# Editing a minibinder against a PIN domain-containing protein

A helical threonine, touched by side chains from two binder helices, lay at the heart of the modelled site on the target, a PIN domain-containing protein from Candidatus Pacearchaeota. Every structure and binding outcome described here was computed rather than measured.

Target sequence: MKKALLDSSFIITCVKQKIDFFEDLTMLGLRILIPQQVTAEIKKLSSRDENAKLTLKVLENEKESFERLNLEKYGKTTDKKIINFANENRDVLVATLDKDIKQKIENGKIVIRGKKKIEVV

Starting minibinder: SPRRFIERAMASLEKMRPEMFRLGLGDLFFEARGVAEAGRTADPAERKRLAREMRDLYLEAVDEVERRSQ

The two are predicted to dock like this:
């Protein structure tokens, strides 16, 4: 079964661009993983970022559409946690806009192409 | 939107229909079609519930087709 691990930048950008990533990822046959650390990061941003604030609302409304997971043991920073989890789970696709993360993993990647389109690369 | 998702998922399953039947997944296909039909006339609260059911059926279909095709 194919799964997509989403980082904060991907989620917030999708909300900003009005991409229904829950629908679109499902149509690609992917179950959605959102780390608890990613949700926490978005919550911290929400006090000063309207797109992050809207994103939390979207995540609450869709809470049955994704699986939460705890990456605490995978490193010190959220980026390192994602990289280490992905390297231990090579069949997981990673949805991120972060070039450093993309360069440090061999997993399939999900990116945003133009406005309103997601793509597996 | 729940309505748009149900329609997209069912359209995708229709494209998968020959493979699903070849692999013995006809019952799953018809279950999903039943959900889509119910969604056509459902009120918004019921349609949201049906969309969740359709999501689970769709992902199961994709998973089973992949698994049985190996």
């Amino acid at each position: 079964m194919k799964k997509a691990l989403l980082d904060s930048s991907f989620i917030i950008t999708c909300v900003k661009q009005k991409i229904d990533f829950f629908e679109d990822l499902t149509m690609l046959g992917l179950r959605i993983l959102i780390p608890q650390q990613v949700t926490a990061e978005i919550k911290k941003l929400s006090s000063r970022d309207e797109n992050a604030k809207l994103t939390l609302k979207v995540l609450e409304n869709e809470k049955e559409s994704f699986e939460r997971l705890n990456l605490e043991k995978y490193g010190k920073t959220t980026d390192k946690k994602i990289i280490n989890f992905a390297n231990e789970n090579r069949d997981v696709l990673v949805a991120t806009l972060d070039k450093d993360i993309k360069q440090k993993i061999e997993n399939g990647k999900i990116v945003i192409r133009g406005k309103k389109k997601i793509e597996v690369v | 939107s729940p309505r748009r998702f149900i329609e997209r998922a069912m359209a995708s399953l229709e494209k998968m229909r020959p493979e699903m039947f070849r692999l013995g997944l006809g019952d799953l296909f018809f279950e999903a079609r039943g959900v889509a039909e119910a969604g056509r006339t459902a009120d918004p609260a019921e349609r949201k519930r049906l969309a969740r059911e359709m999501r689970d059926l769709y992902l199961e279909a994709v998973d089973e087709v992949e698994r049985r095709s190996q």

From the binder's first helix, R4 and R8 formed salt bridges with the target's acidic E23–D24 patch. Binder F5 joined R55, Y58 and L59 of the third helix around the threonine, T26.

## 1. F5L and R55F

Binder F5 rested against target E23, T26 and M27, while binder R55 touched T26 and hydrogen-bonded to the target's E64 backbone. For this variant, we would expect far weaker binding than the starting design's. No reliable pose emerged. Phenylalanine cannot supply arginine's hydrogen bond, which may have contributed.

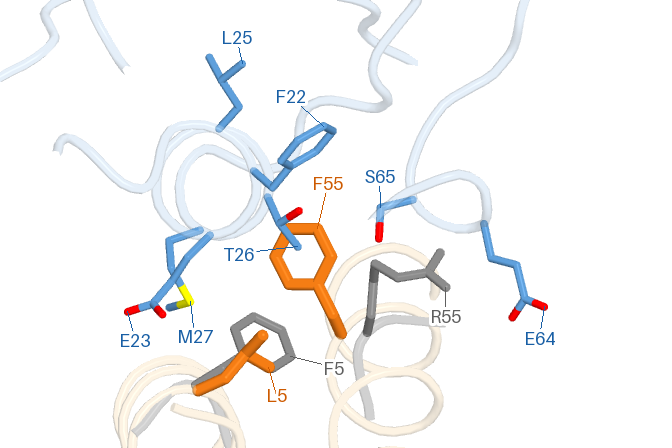
R55F and F5L overlaid on the earlier pose (old side chains gray, new orange), with target residues including E23, T26, M27 and E64 in blue. The close-ups each come from a single predicted structure, whose polar contacts are dashed; some don't hold up in repeat predictions, and the text doesn't count them.

## 2. F5Q and L59T

Binder F5 covered target T26 and M27, and binder L59 met target T26, G29 and R31. What followed the edits was a large predicted impairment of binding. The binder's placement became uncertain, perhaps because polar side chains replaced hydrophobic packing.

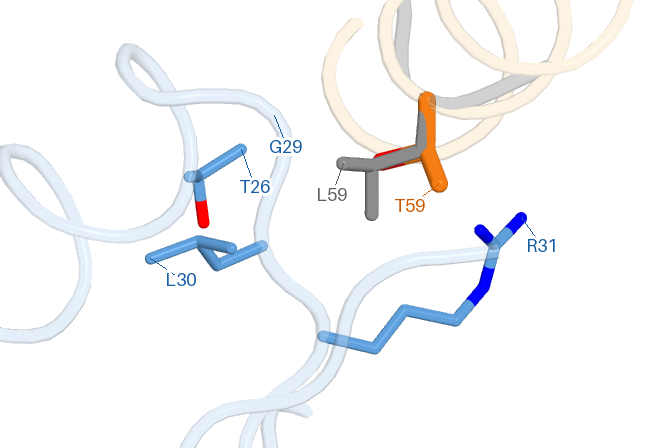
L59T overlaid on the earlier pose, beside target T26, G29, L30 and R31.

## 3. F5Y and L59I

These edits added a hydroxyl to binder F5 and moved the branch point of L59, both neighbours of target T26. The model expected binding to fall sharply. It found no dependable pose, suggesting a close steric fit at one or both positions.

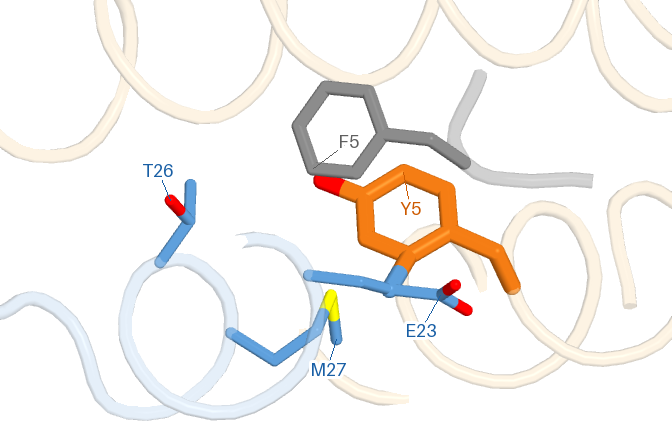
F5Y beside target E23, T26 and M27.

## 4. R8I and L59T

Binder R8 paired with target E23 and D24 and touched M27; binder L59 lay against target T26, G29 and R31. Against the running best, still the starting design, predicted binding was far worse. The complex was unresolved, plausibly in part because isoleucine cannot form salt bridges.

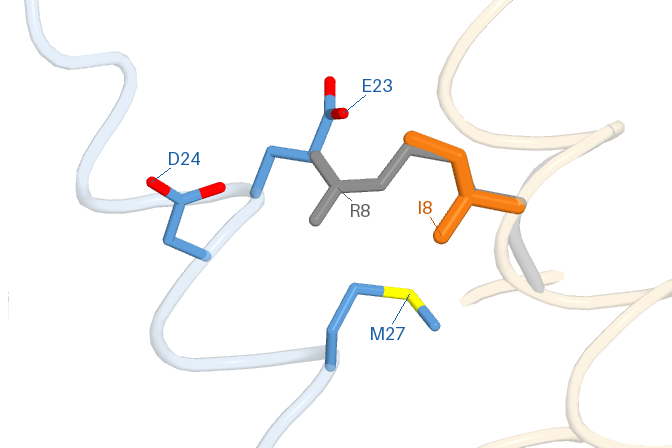
R8I overlaid on the earlier pose, beside target E23, D24 and M27.

## 5. F5L and E31R

Binder F5 contacted target E23, T26 and M27, whereas E31, in the binder's second helix, had no stable partner on the target. The pair was predicted to benefit binding and became the running best.

L5 kept E23 and T26 but released M27. Binder S1 gained backbone hydrogen bonds to target D20 and E23, and binder K48 bonded to the backbone of target N61. The smaller leucine may have let the binder settle differently, or the added positive charge may have suited the acidic site.

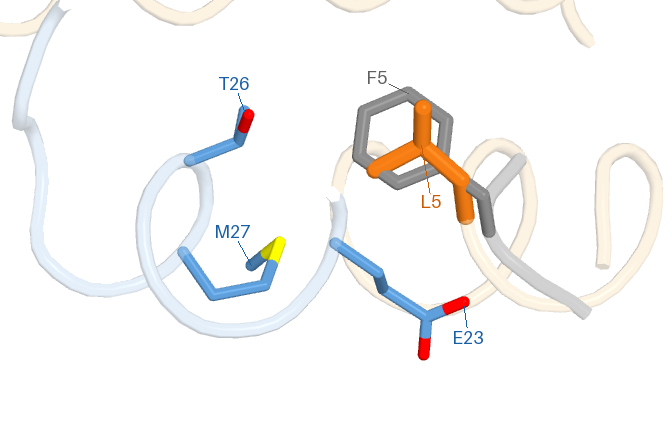
F5L beside target E23, T26 and M27.

## 6. L5M and E60L

Binder L5 sat against target E23 and T26, and binder E60 only grazed target R31. We would expect this variant to bind far more weakly than the running best. It had no trustworthy pose. Flexible methionine may have fitted less well, although its effect was not isolated.

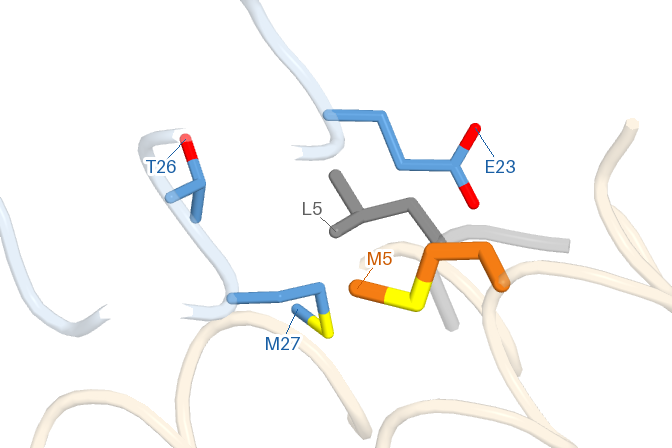
L5M beside target E23, T26 and M27.

## 7. L5E and R52E

Binder L5 adjoined target E23 and T26, and binder R52 formed a salt bridge with target E64. Changing both to glutamate severely impaired modelled binding. No clear arrangement remained, probably reflecting repulsion between acidic side chains.

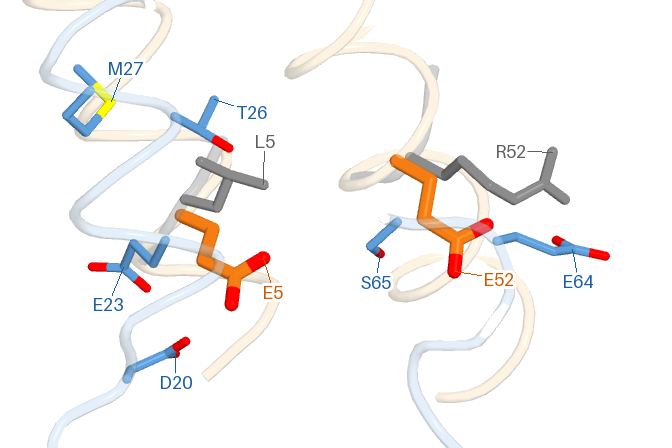
L5E and R52E overlaid on the earlier pose, near target D20, E23, T26 and E64.

## 8. Y58W and L59A

Binder Y58 leaned on target T26 and M27 and hydrogen-bonded to the M27 backbone; its neighbour L59 covered target T26, G29 and R31. Binding was expected to fall steeply. The pose was uncertain, possibly because tryptophan lacks the hydroxyl and alanine fills little of leucine's space.

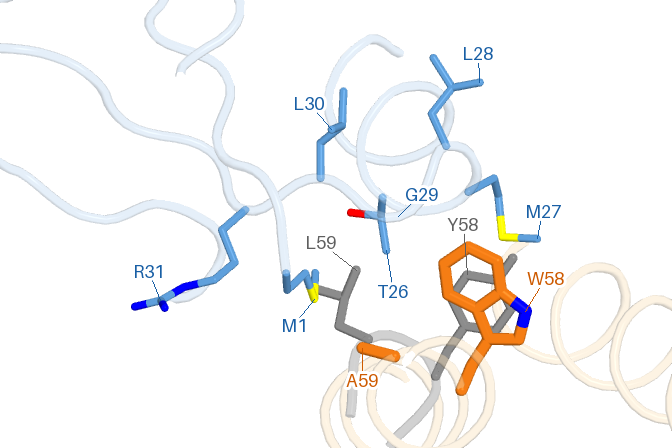
Y58W and L59A near target M1, T26, M27, G29 and R31.

## 9. R52Y and E60L

Binder R52 both lay against target E64 and paired with its charge, while binder E60 brushed target R31. Predicted binding was better than the running best's, and both edits were carried forward.

Y52 still packed against E64, without a salt bridge, and L60 lightly touched target M1. Aromatic packing or the removal of a negative charge may have helped. That E60L was tolerated here cast more suspicion on L5M in step 6.

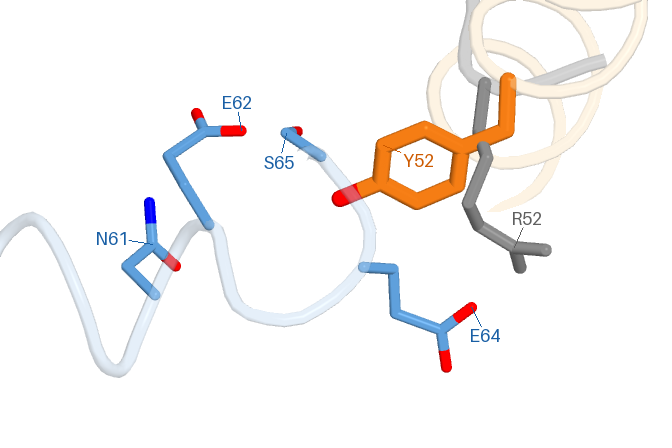
R52Y beside target N61, E62, E64 and S65.

## 10. Y52H and Y58F

Binder Y52 rested on target E64, and binder Y58 bonded to the backbone of target M27. The edits were likely, by prediction, to be highly detrimental to binding. No convincing complex formed. Losing the Y58 hydroxyl was a plausible cause, though the smaller ring at 52 could also have mattered.

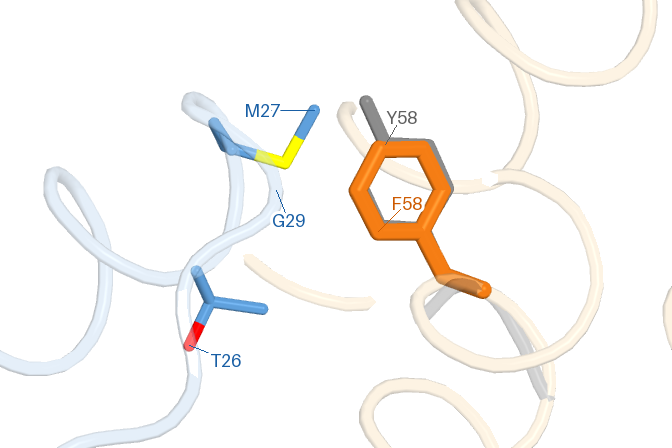
Y58F overlaid on the earlier pose, beside target T26, M27 and G29.

## 11. L5I and A9K

Binder L5 met target E23 and T26, and binder A9 just reached target M27. We would expect much weaker binding than the running best's. The binder could not be placed reliably; isoleucine's branching or lysine's length may have crowded the target helix.

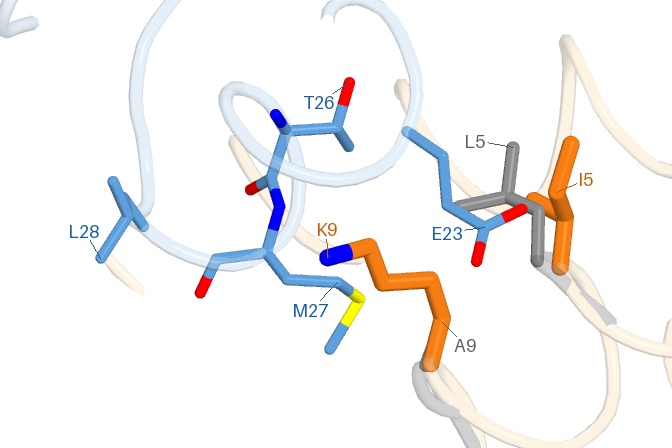
L5I and A9K overlaid on the earlier pose, near target E23, T26, M27 and L28.

## 12. L5M and L59D

Binder L5 touched target E23 and T26, while binder L59 now spanned target M1, T26, G29, L30 and R31. A large impairment of predicted binding followed, with no settled pose. Burying aspartate was probably costly, even near target R31, and L5M remained suspect.

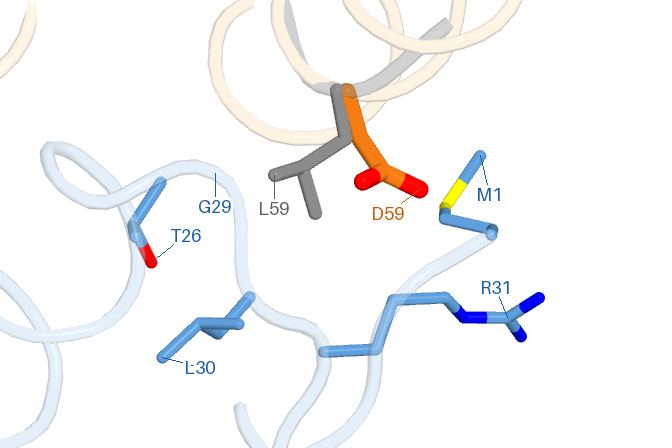
L59D overlaid on the earlier pose, among target M1, T26, G29, L30 and R31.

## 13. E7R and R47A

Neither E7 nor R47 of the binder contacted the target consistently. The model expected binding to fall greatly and offered no reliable pose. The interface contacts did not explain this result.

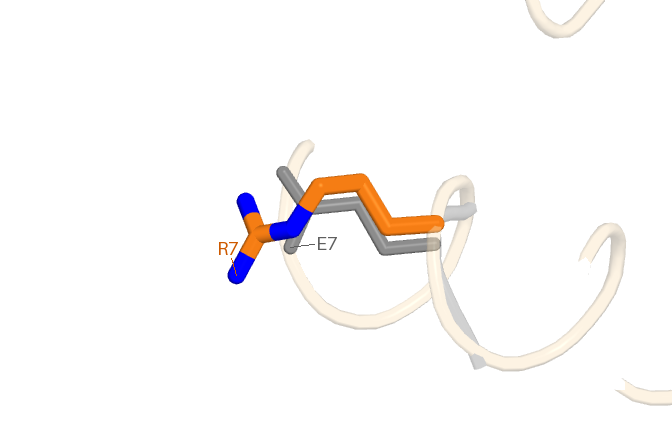
E7R overlaid on the earlier pose, with no target residue near enough to draw.

## 14. A9L and K48W

Binder A9 skimmed target M27, and binder K48 hydrogen-bonded to target N61, including its backbone. Against the running best, computed binding was far worse. Placement was doubtful, perhaps through added bulk or the loss of lysine's bonds.

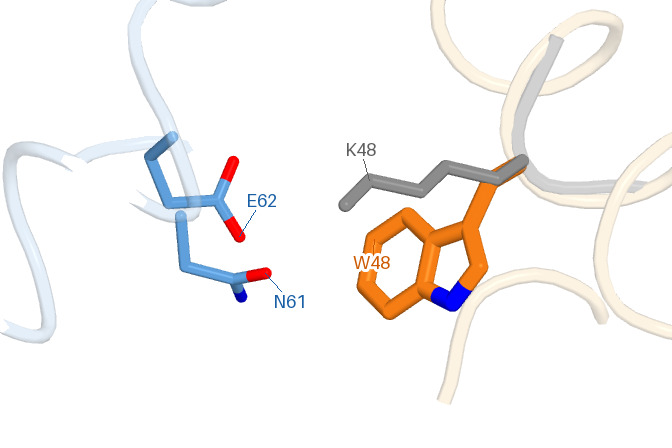
K48W overlaid on the earlier pose, beside target N61 and E62.

## 15. A9V and Y52F

Binder A9 made slight contact with target M27, and binder Y52 lay on target E64. The pair was predicted to be strongly detrimental to binding. No dependable pose remained. Position 9 may have had little spare room, or the tyrosine hydroxyl may have mattered in a way the contacts did not show.

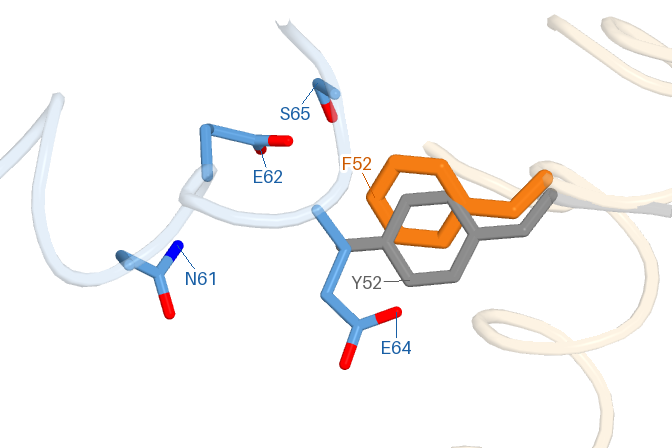
Y52F overlaid on the earlier pose, beside target N61, E62, E64 and S65.

## 16. L5F and K48R

Binder L5 packed against target E23 and T26, and binder K48 bonded to target N61. For this variant, we would expect weaker binding than the running best's.

F5 regained target M27, but R48 only brushed target N61 and E62. Hydrogen bonds from binder S1 to target E23 and from binder R55 to target E64 disappeared. Either larger side chain may have shifted the binder.

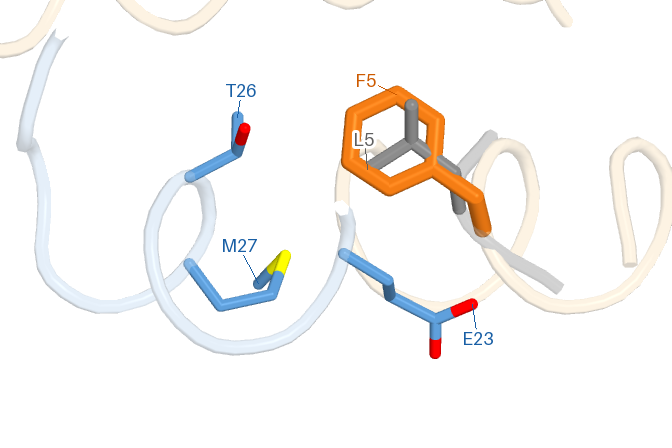
L5F beside target E23, T26 and M27.

## The final design and the target's preferences

The best design came from step 9 and carried F5L, E31R, R52Y and E60L. Its interface was confidently modelled, and its predicted binding was far better than the starting design's.

Final sequence: SPRRLIERAMASLEKMRPEMFRLGLGDLFFRARGVAEAGRTADPAERKRLAYEMRDLYLLAVDEVERRSQ

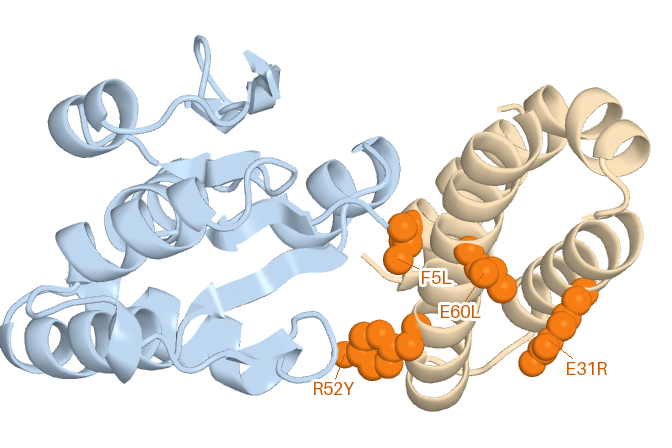
The final complex, with the target pale blue, the binder pale orange and side chains that differ from the start as orange spheres.

The predictions favored close packing around target T26, supplied by binder leucines at 5 and 59, arginine at 55 and tyrosine at 58; the latter two also hydrogen-bonded to the target backbone. On one flank, binder R4 and R8 matched the acidic target E23–D24 patch, and binder S1 bonded to target D20 and E23. On the other, binder K48 bonded to target N61, and binder Y52 covered target E64.

The predictions disfavored variants that put acids at binder positions 5, 52 or 59, reshaped the leucines at 5 or 59, enlarged A9, or replaced the hydrogen-bond donors at 8, 48, 55 or 58. Because every step paired two edits, these preferences remain inferences about individual positions.